# A nanobody against a sulfur carrier from Caldisphaera

An aspartate sat in a loop of the target, offering both its negative charge and its backbone to the CDR3 of our starting nanobody. That target was the sulfur carrier subunit of molybdopterin synthase from Caldisphaera, or possibly one domain of it. Every structure and binding change here came from a model's predictions, not from observation.

The target sequence: MKIKILMLGTLYLITKHFENIVDFDFEPKLIDVINYIINKHPEIKNQIINNEKLLDNLSILVNGREYRYINEGLNLILKDGDTVAIVPPAGGGIFIQ

The starting nanobody: QVQLVESGGGLVQAGGSLRLSCAASGRTDSIYAMGWFRQAPGKEREFVAAIYVILPGSYYADSVKGRFTISRDNAKNTVYLQMNSLKPEDTAVYYCAALLDSTRSPPRPRSYDYWGQGTQVTVSS

Co-folded model of the target and the binder:
Amino acid sequence: MKIKILMLGTLYLITKHFENIVDFDFEPKLIDVINYIINKHPEIKNQIINNEKLLDNLSILVNGREYRYINEGLNLILKDGDTVAIVPPAGGGIFIQ
Amino acid sequence: QVQLVESGGGLVQAGGSLRLSCAASGRTDSIYAMGWFRQAPGKEREFVAAIYVILPGSYYADSVKGRFTISRDNAKNTVYLQMNSLKPEDTAVYYCAALLDSTRSPPRPRSYDYWGQGTQVTVSS
């Protein structure tokens, strides 16, 4: 099963990977894809999770739809060819505090 | 390079509880998920429960949902299986396993690279 992963914004700058197509040997849930991303790119872990929880201000899009608006949320079962985009919080921290 | 040691098995009456532990050692930083499987005499090994190491998410076999809970101790590289409301059908050798390949399915035995020696759980009626 092929899932397209987009790492956007600062995630692209850190990982040097914008798009990656991953072949899972099963039907992944959204949480499986997120764990895969952190496993393959440990350098971005702190951009995605804190204290074993997803950051509140992280956007995760499944085929353009933000997971918080999907009933199954992180338990959504993905289909072949689905796109998962990870969008970190916008920019530059210091200006907001 | 990963070693797994189960403990906590034993004999218990139906309706009772046991807590299994699995201590991981060696190259534990390579572990992606931890799982519990069981095998009764004359049967194939079956999935019980699994948990991700980094962003906790868990899987359960339908036969154990609501009765068993998998958890992880952040400080000790240890995974637990809390087994409540035990039935004679839960009698088996319980195996801990470590999954390293993040593209493989946590409920599937063939996904797992390292296995413990097993611990016997016997539930008497």

Numbering ran sequentially along each chain, without an antibody scheme. On the target, that aspartate was Asp25, flanked by Phe24 and Phe26. Nearby, a helix presented Asp32, Asn35, Tyr36 and Asn39 to the binder's CDR1 and CDR2, beside a greasy patch around the target's Ile34, Ile38 and Leu54. Each mutant was built on the best design so far, the parent, and compared with it.

## 1. Positions 32 and 55

With isoleucine in place of Tyr32 and tryptophan in place of Leu55, the first mutant bound about as favorably as the parent in simulations. Isoleucine touched only the target's Asn39, giving up tyrosine's hydrogen bonds to the helix backbone. Tryptophan lost leucine's backbone bond to the target's Asn35 but spread across the greasy patch, reaching Ile31, Ile38 and Leu74. Extra packing may have offset the lost bonds. The parent stayed.

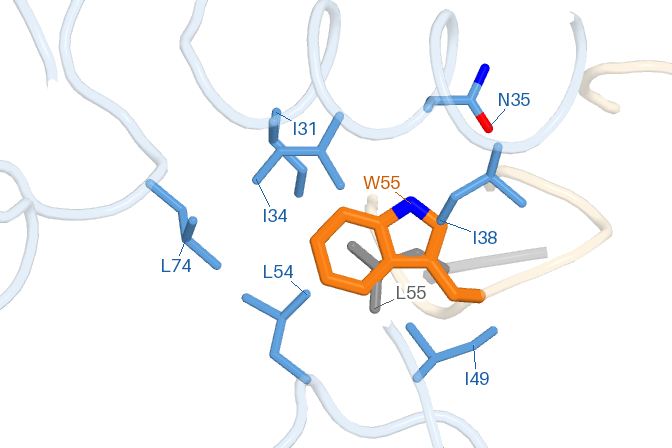
Tryptophan in place of Leu55 near the target's Ile31, Ile34, Ile38 and Leu74, with the old side chain gray, the new one orange and the target blue. Here and below, any dashes link polar atoms that lie close in one sampled model; the text follows the consensus of the predictions, so the two can differ.

## 2. Positions 55 and 59

Under histidine in place of Leu55 and tryptophan in place of Tyr59, the predicted interface became far weaker. The model could not place this mutant reliably, so its contacts were unknown. Histidine may have been too polar for the greasy patch, and tryptophan lacked the hydroxyl that had bonded to the target's Asp32.

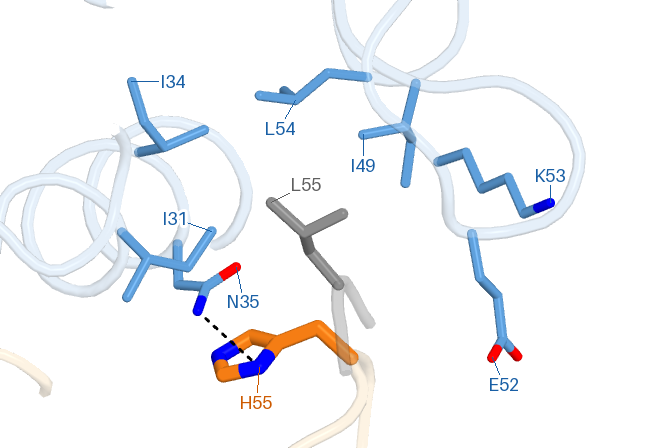
Histidine in place of Leu55, with the target's Ile34, Lys53 and Leu54.

## 3. Positions 55 and 108

Computed binding strength with isoleucine in place of Leu55 and asparagine in place of Arg108 seemed about level with the parent's. Isoleucine kept the backbone bond to the target's Asn35 and packed against Ile31, Ile38, Ile49 and Leu54. Asparagine lost arginine's salt bridge and hydrogen bond to the target's Asp25. That loss was either cheap here or offset by the new packing. Neither swap was kept.

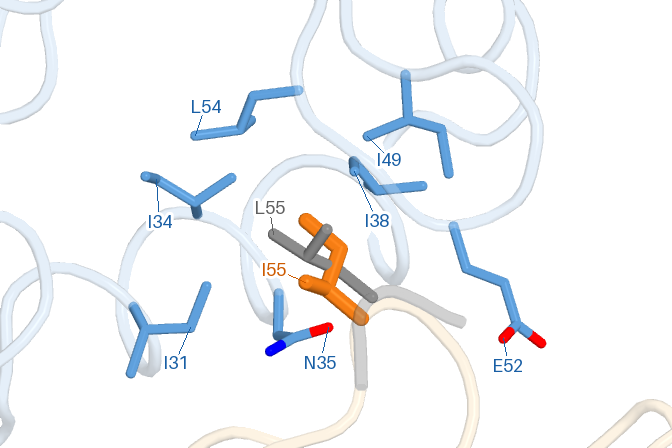
Isoleucine in place of Leu55, with the target's Ile31, Ile38, Ile49 and Leu54.

## 4. Positions 55 and 103

With isoleucine in place of Leu55 and phenylalanine in place of Thr103, predicted binding suffered. No dependable pose emerged. Threonine had nestled against the target's Phe24 and Tyr36 while pairing backbones with Asp25. Since isoleucine had just been tolerated, crowding by the new ring was plausible, though untested alone.

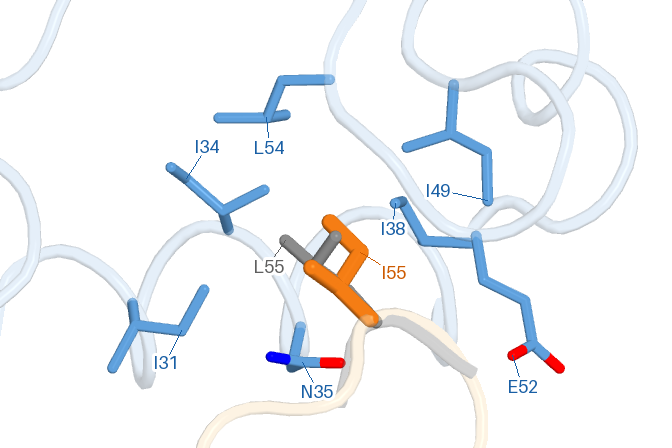
Isoleucine in place of Leu55, with the target's Ile34, Asn35 and Ile38.

## 5. Positions 59 and 104

With threonine in place of Tyr59 and lysine in place of Arg104, the modelled complex was less stable. Its geometry remained uncertain. Lysine preserved the positive charge beside the target's Asp25, whereas threonine was probably too short to reach Asp32 as tyrosine had.

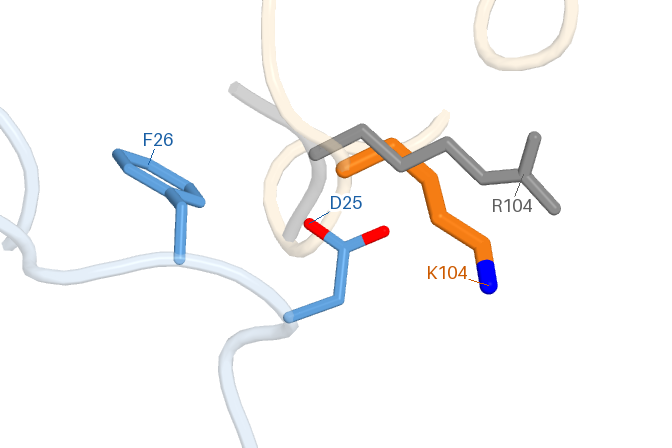
Lysine in place of Arg104, with the target's Asp25 and Phe26.

## 6. Position 57

In simulations, the mutant with serine in place of Gly57 bound about as well as the parent. Glycine had only grazed the target's Ile31. Serine rested against it, as the binder's Leu55 now did too, but this added contact brought no clear benefit, and the parent remained.

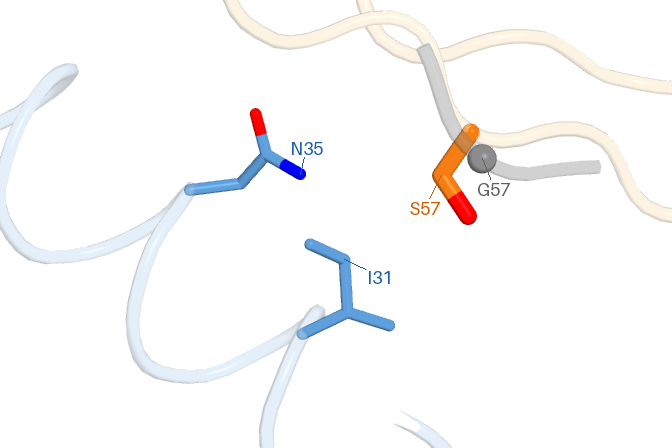
Serine in place of Gly57, with the target's Ile31 and Asn35.

## 7. Positions 53 and 57

Under arginine in place of Val53 and serine in place of Gly57, the predicted interface became stronger. Serine now hydrogen-bonded to the target's Asn35, while the binder's Leu55 traded the target's Ile34 for Ile31. Neither valine nor arginine made lasting contact with the target. Because serine alone had been neutral, arginine presumably helped indirectly, perhaps by reshaping CDR2. This mutant became the parent.

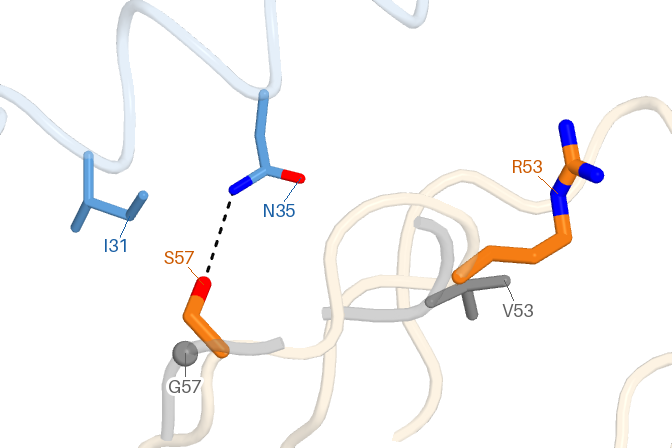
Serine in place of Gly57 and arginine in place of Val53, with the target's Ile31 and Asn35.

## 8. Positions 59 and 104

With phenylalanine in place of Tyr59 and lysine in place of Arg104, computed binding strength seemed level with the parent's. Lacking a hydroxyl, phenylalanine only brushed the target's Asp32. Lysine kept arginine's packing against the target's Asp25 and added a salt bridge. One polar contact may have paid for the other; neither swap went forward.

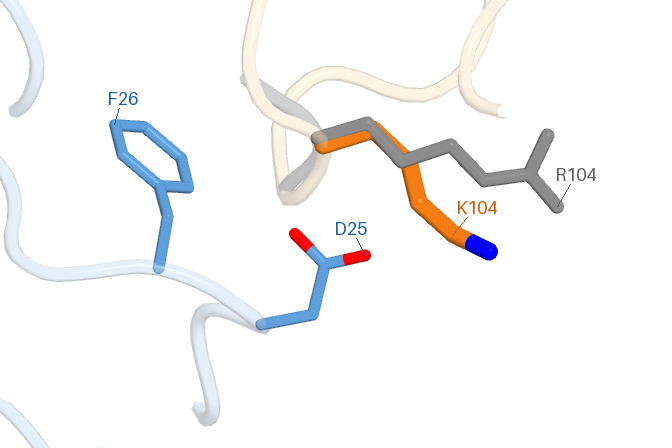
Lysine in place of Arg104, beside the target's Asp25 and Phe26.

## 9. Position 52

With phenylalanine in place of Tyr52, predicted binding suffered. The ring still lay against the target's Asp32 and Asn35, but the hydrogen bond to Asp32 vanished, and neighboring CDR2 contacts rearranged. This single swap suggested that a side chain facing these polar residues needed a hydrogen-bonding group.

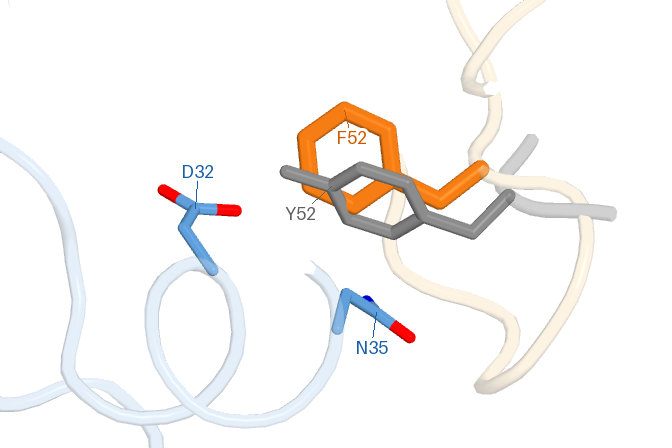
Phenylalanine in place of Tyr52, with the target's Asp32 and Asn35.

## 10. Positions 52 and 56

With serine in place of Tyr52 and tyrosine in place of Pro56, the modelled complex was more stable. Serine bonded to the target's Asn35 instead of Asp32. Proline's contact with the target's Glu52 went, and the new tyrosine hardly reached Ile31.

The binder's Ile54 gained packing on the target's Asn35 and Asn39, and Leu55 regained Ile34, although the binder's Tyr32 lost its bonds to the helix backbone. A smaller hydroxyl-bearing side chain, or the removal of a rigid proline, may have let CDR2 settle against the helix. Both swaps entered the parent.

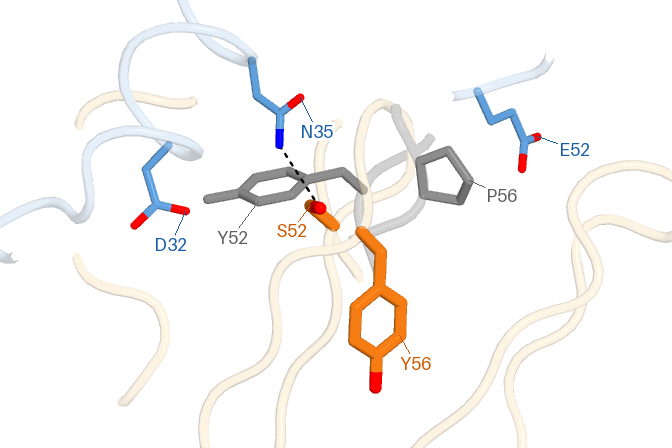
Serine in place of Tyr52 and tyrosine in place of Pro56, with the target's Asp32, Asn35 and Glu52.

## 11. Positions 55 and 105

In simulations, glutamine in place of Leu55 with phenylalanine in place of Ser105 gave less favorable binding than the parent. Glutamine found the backbone of the target's Glu52 but abandoned Ile34, Ile49, Lys53 and Leu54. CDR2 also lost its hold on the target's Lys29. Phenylalanine kept serine's contacts with the target's Asp25 and Phe26, so lost hydrophobic packing at position 55 seemed the likelier cause.

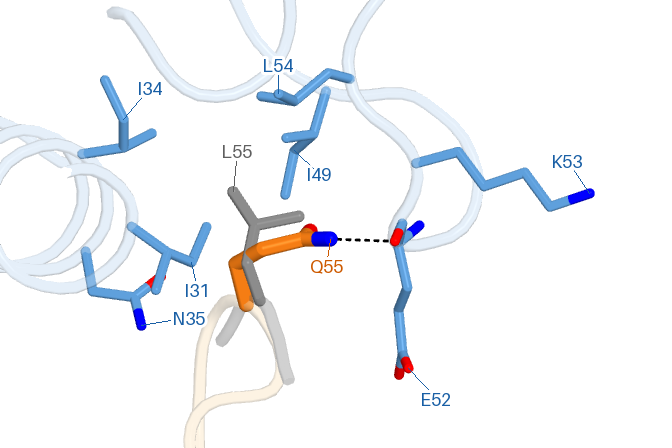
Glutamine in place of Leu55, with the target's Ile31, Asn35, Glu52 and Leu54.

## 12. Positions 55 and 105

Under histidine in place of Leu55 and valine in place of Ser105, the predicted interface became much weaker. No trustworthy pose was available to explain it. Histidine again put a polar ring at the greasy patch, but branched valine might also have strained CDR3 near the target's Asp25.

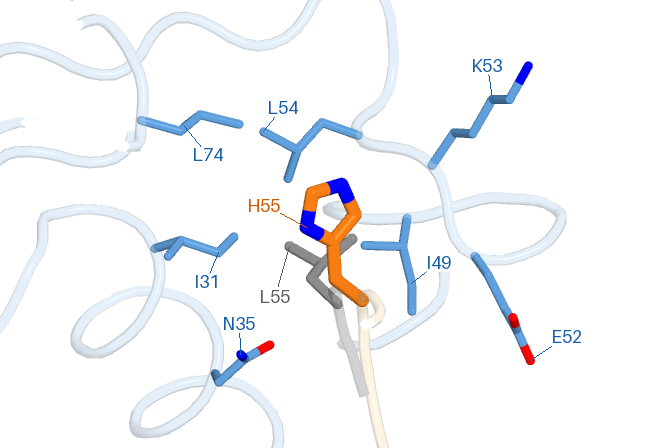
Histidine in place of Leu55, with the target's Ile31, Ile49 and Leu54.

## 13. Position 108

Computed binding strength with isoleucine in place of Arg108 seemed lower than the parent's. Arginine had engaged both the charge and the backbone of the target's Asp25; isoleucine could do neither. Those interactions apparently mattered in this parent, although the third mutant had tolerated their loss alongside another swap.

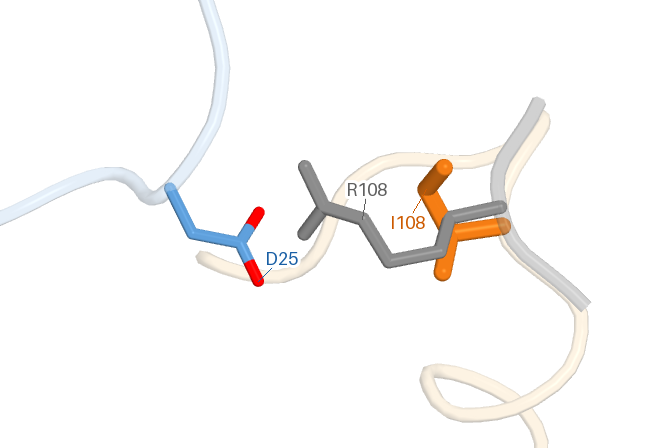
Isoleucine in place of Arg108, with the target's Asp25.

## 14. Positions 105 and 108

With glutamine in place of Ser105 and phenylalanine in place of Arg108, predicted binding suffered badly. Glutamine preserved the contacts with the target's Asp25 and Phe26, but phenylalanine found no stable partner. CDR2 also shed contacts with the target's Lys29, Asp32 and Asn35. Losing the salt bridge probably contributed, though the damage extended beyond CDR3.

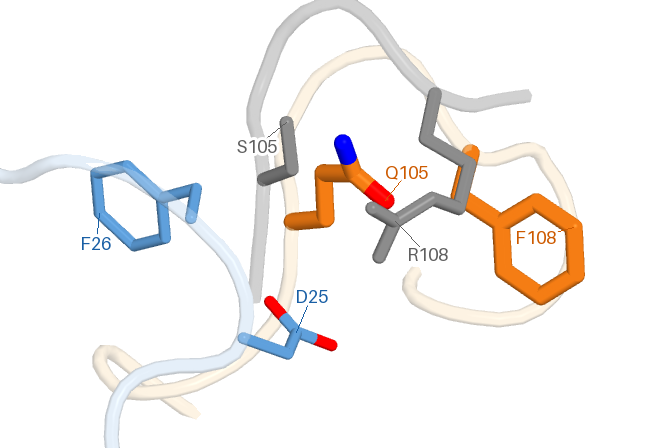
Glutamine in place of Ser105 and phenylalanine in place of Arg108, with the target's Asp25 and Phe26.

## 15. Positions 32 and 59

With asparagine in place of Tyr32 and valine in place of Tyr59, the modelled complex was less stable. Asparagine scarcely reached the target's Asn35 and Asn39, where the ring had rested. Valine lost the target's Lys29 and Asp32 altogether, and the binder's Ser52 and Ser57 lost hydrogen bonds too. Both replacements were probably too short to reach across.

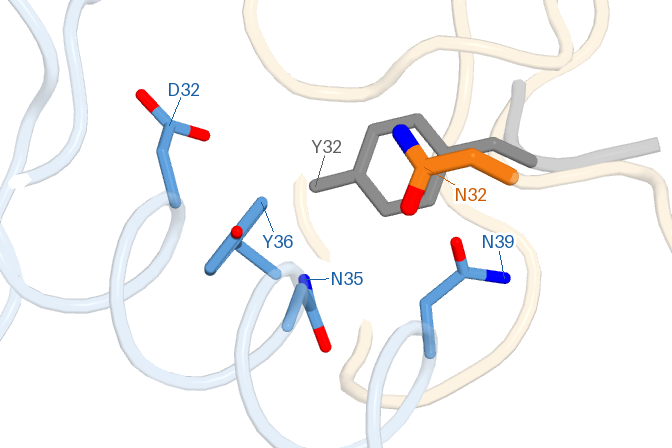
Asparagine in place of Tyr32, with the target's Asp32, Asn35, Tyr36 and Asn39.

## 16. Positions 52 and 105

In simulations, leucine in place of Ser52 with valine in place of Ser105 gave far less favorable binding than the parent. The model settled on no reliable arrangement. Leucine could not supply serine's hydrogen bond to the target's Asn35, but valine had appeared in another steep decline, so either swap could have been responsible.

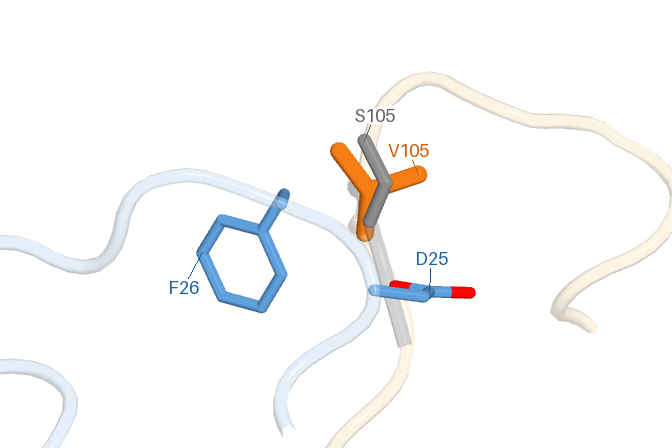
Valine in place of Ser105, with the target's Asp25 and Phe26.

## 17. Positions 54 and 103

Under leucine in place of Ile54 and asparagine in place of Thr103, the predicted interface became far weaker. Leucine kept the target's Ile38 but lost Asn35 and Asn39. Asparagine retained threonine's contacts and added a bond to the backbone of the target's Asp23, yet the binder's Arg104 lost its salt bridge to Asp25. Both original side chains branched close to the backbone, which may have helped hold their loops in shape.

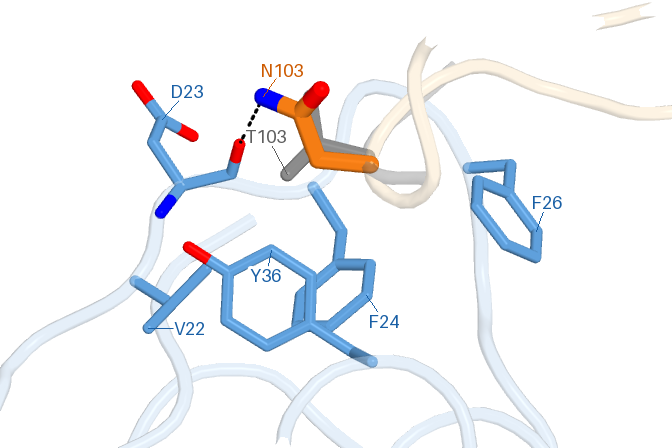
Asparagine in place of Thr103, with the target's Asp23, Phe24 and Tyr36.

## 18. Position 56

Computed binding strength with alanine in place of Tyr56 seemed higher than the parent's. Both side chains merely skimmed the target's Ile31, so contacts did not explain the gain. Perhaps a bulky ring with little to do had hindered the loop. Alanine was carried forward.

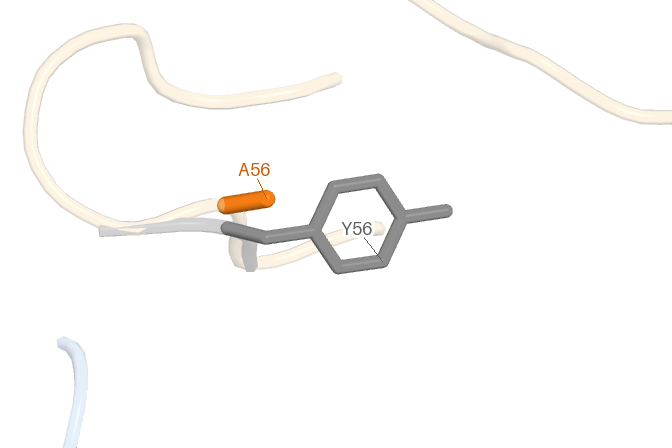
Alanine in place of Tyr56, with no target residue close enough to be drawn.

## 19. Positions 56 and 105

With glycine in place of Ala56 and asparagine in place of Ser105, predicted binding suffered. Glycine lost the faint contact with the target's Ile31, while asparagine kept serine's contacts with Asp25 and Phe26. These small differences explained little, though glycine may have left CDR2 too flexible.

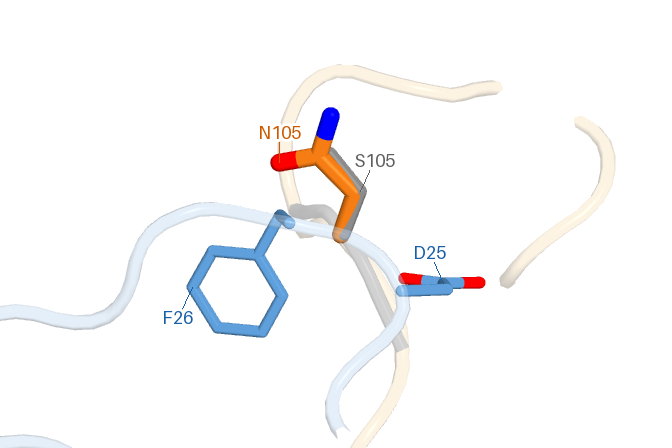
Asparagine in place of Ser105, with the target's Asp25 and Phe26.

## What the target wanted

The best design was mutant 18, carrying serine in place of Tyr52, arginine in place of Val53, alanine in place of Pro56 and serine in place of Gly57. It was predicted to bind far better than the start, with a confidently modelled interface.

Its sequence: QVQLVESGGGLVQAGGSLRLSCAASGRTDSIYAMGWFRQAPGKEREFVAAISRILASSYYADSVKGRFTISRDNAKNTVYLQMNSLKPEDTAVYYCAALLDSTRSPPRPRSYDYWGQGTQVTVSS

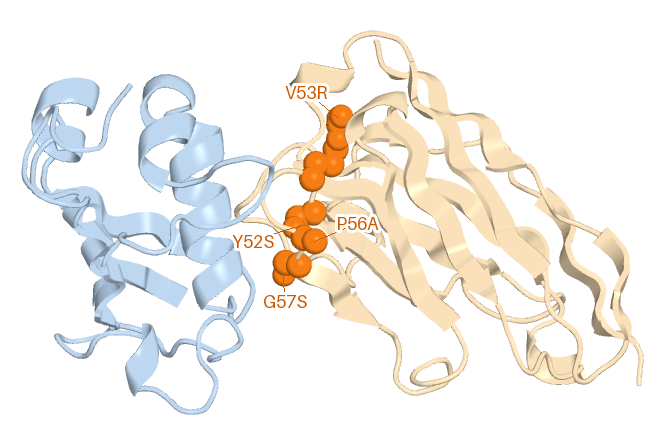
The final complex, with the target pale blue, the binder pale orange and side chains that differed from the start as orange spheres.

In the binder's CDR2, the predictions favored hydrophobic Ile54 and Leu55 against the target's helix and greasy patch. Around them, they favored small hydroxyl-bearing side chains: Ser52 bonded to the target's Asn35, and Ser57, in the final model, to Lys29 and Asp32. Alanine suited position 56, and Arg53 seemed to help without touching the target. The binder's Tyr32 and Tyr59 supplied reach to the helix, while framework residues Arg72 and Asn74, never varied, held the target's Glu52.

In CDR3, the predictions favored positive Arg104 and Arg108 at the target's Asp25, with compact Thr103 and Ser105 bonding to it through their backbones and packing on the neighboring phenylalanines.

The clearest things to avoid, each predicted to weaken binding as a single swap, were removing the hydroxyl at binder position 52 and putting a hydrophobic residue at 108. Paired swaps argued more tentatively against polar residues at 55, short ones at 59, and replacing Thr103 or Ser105.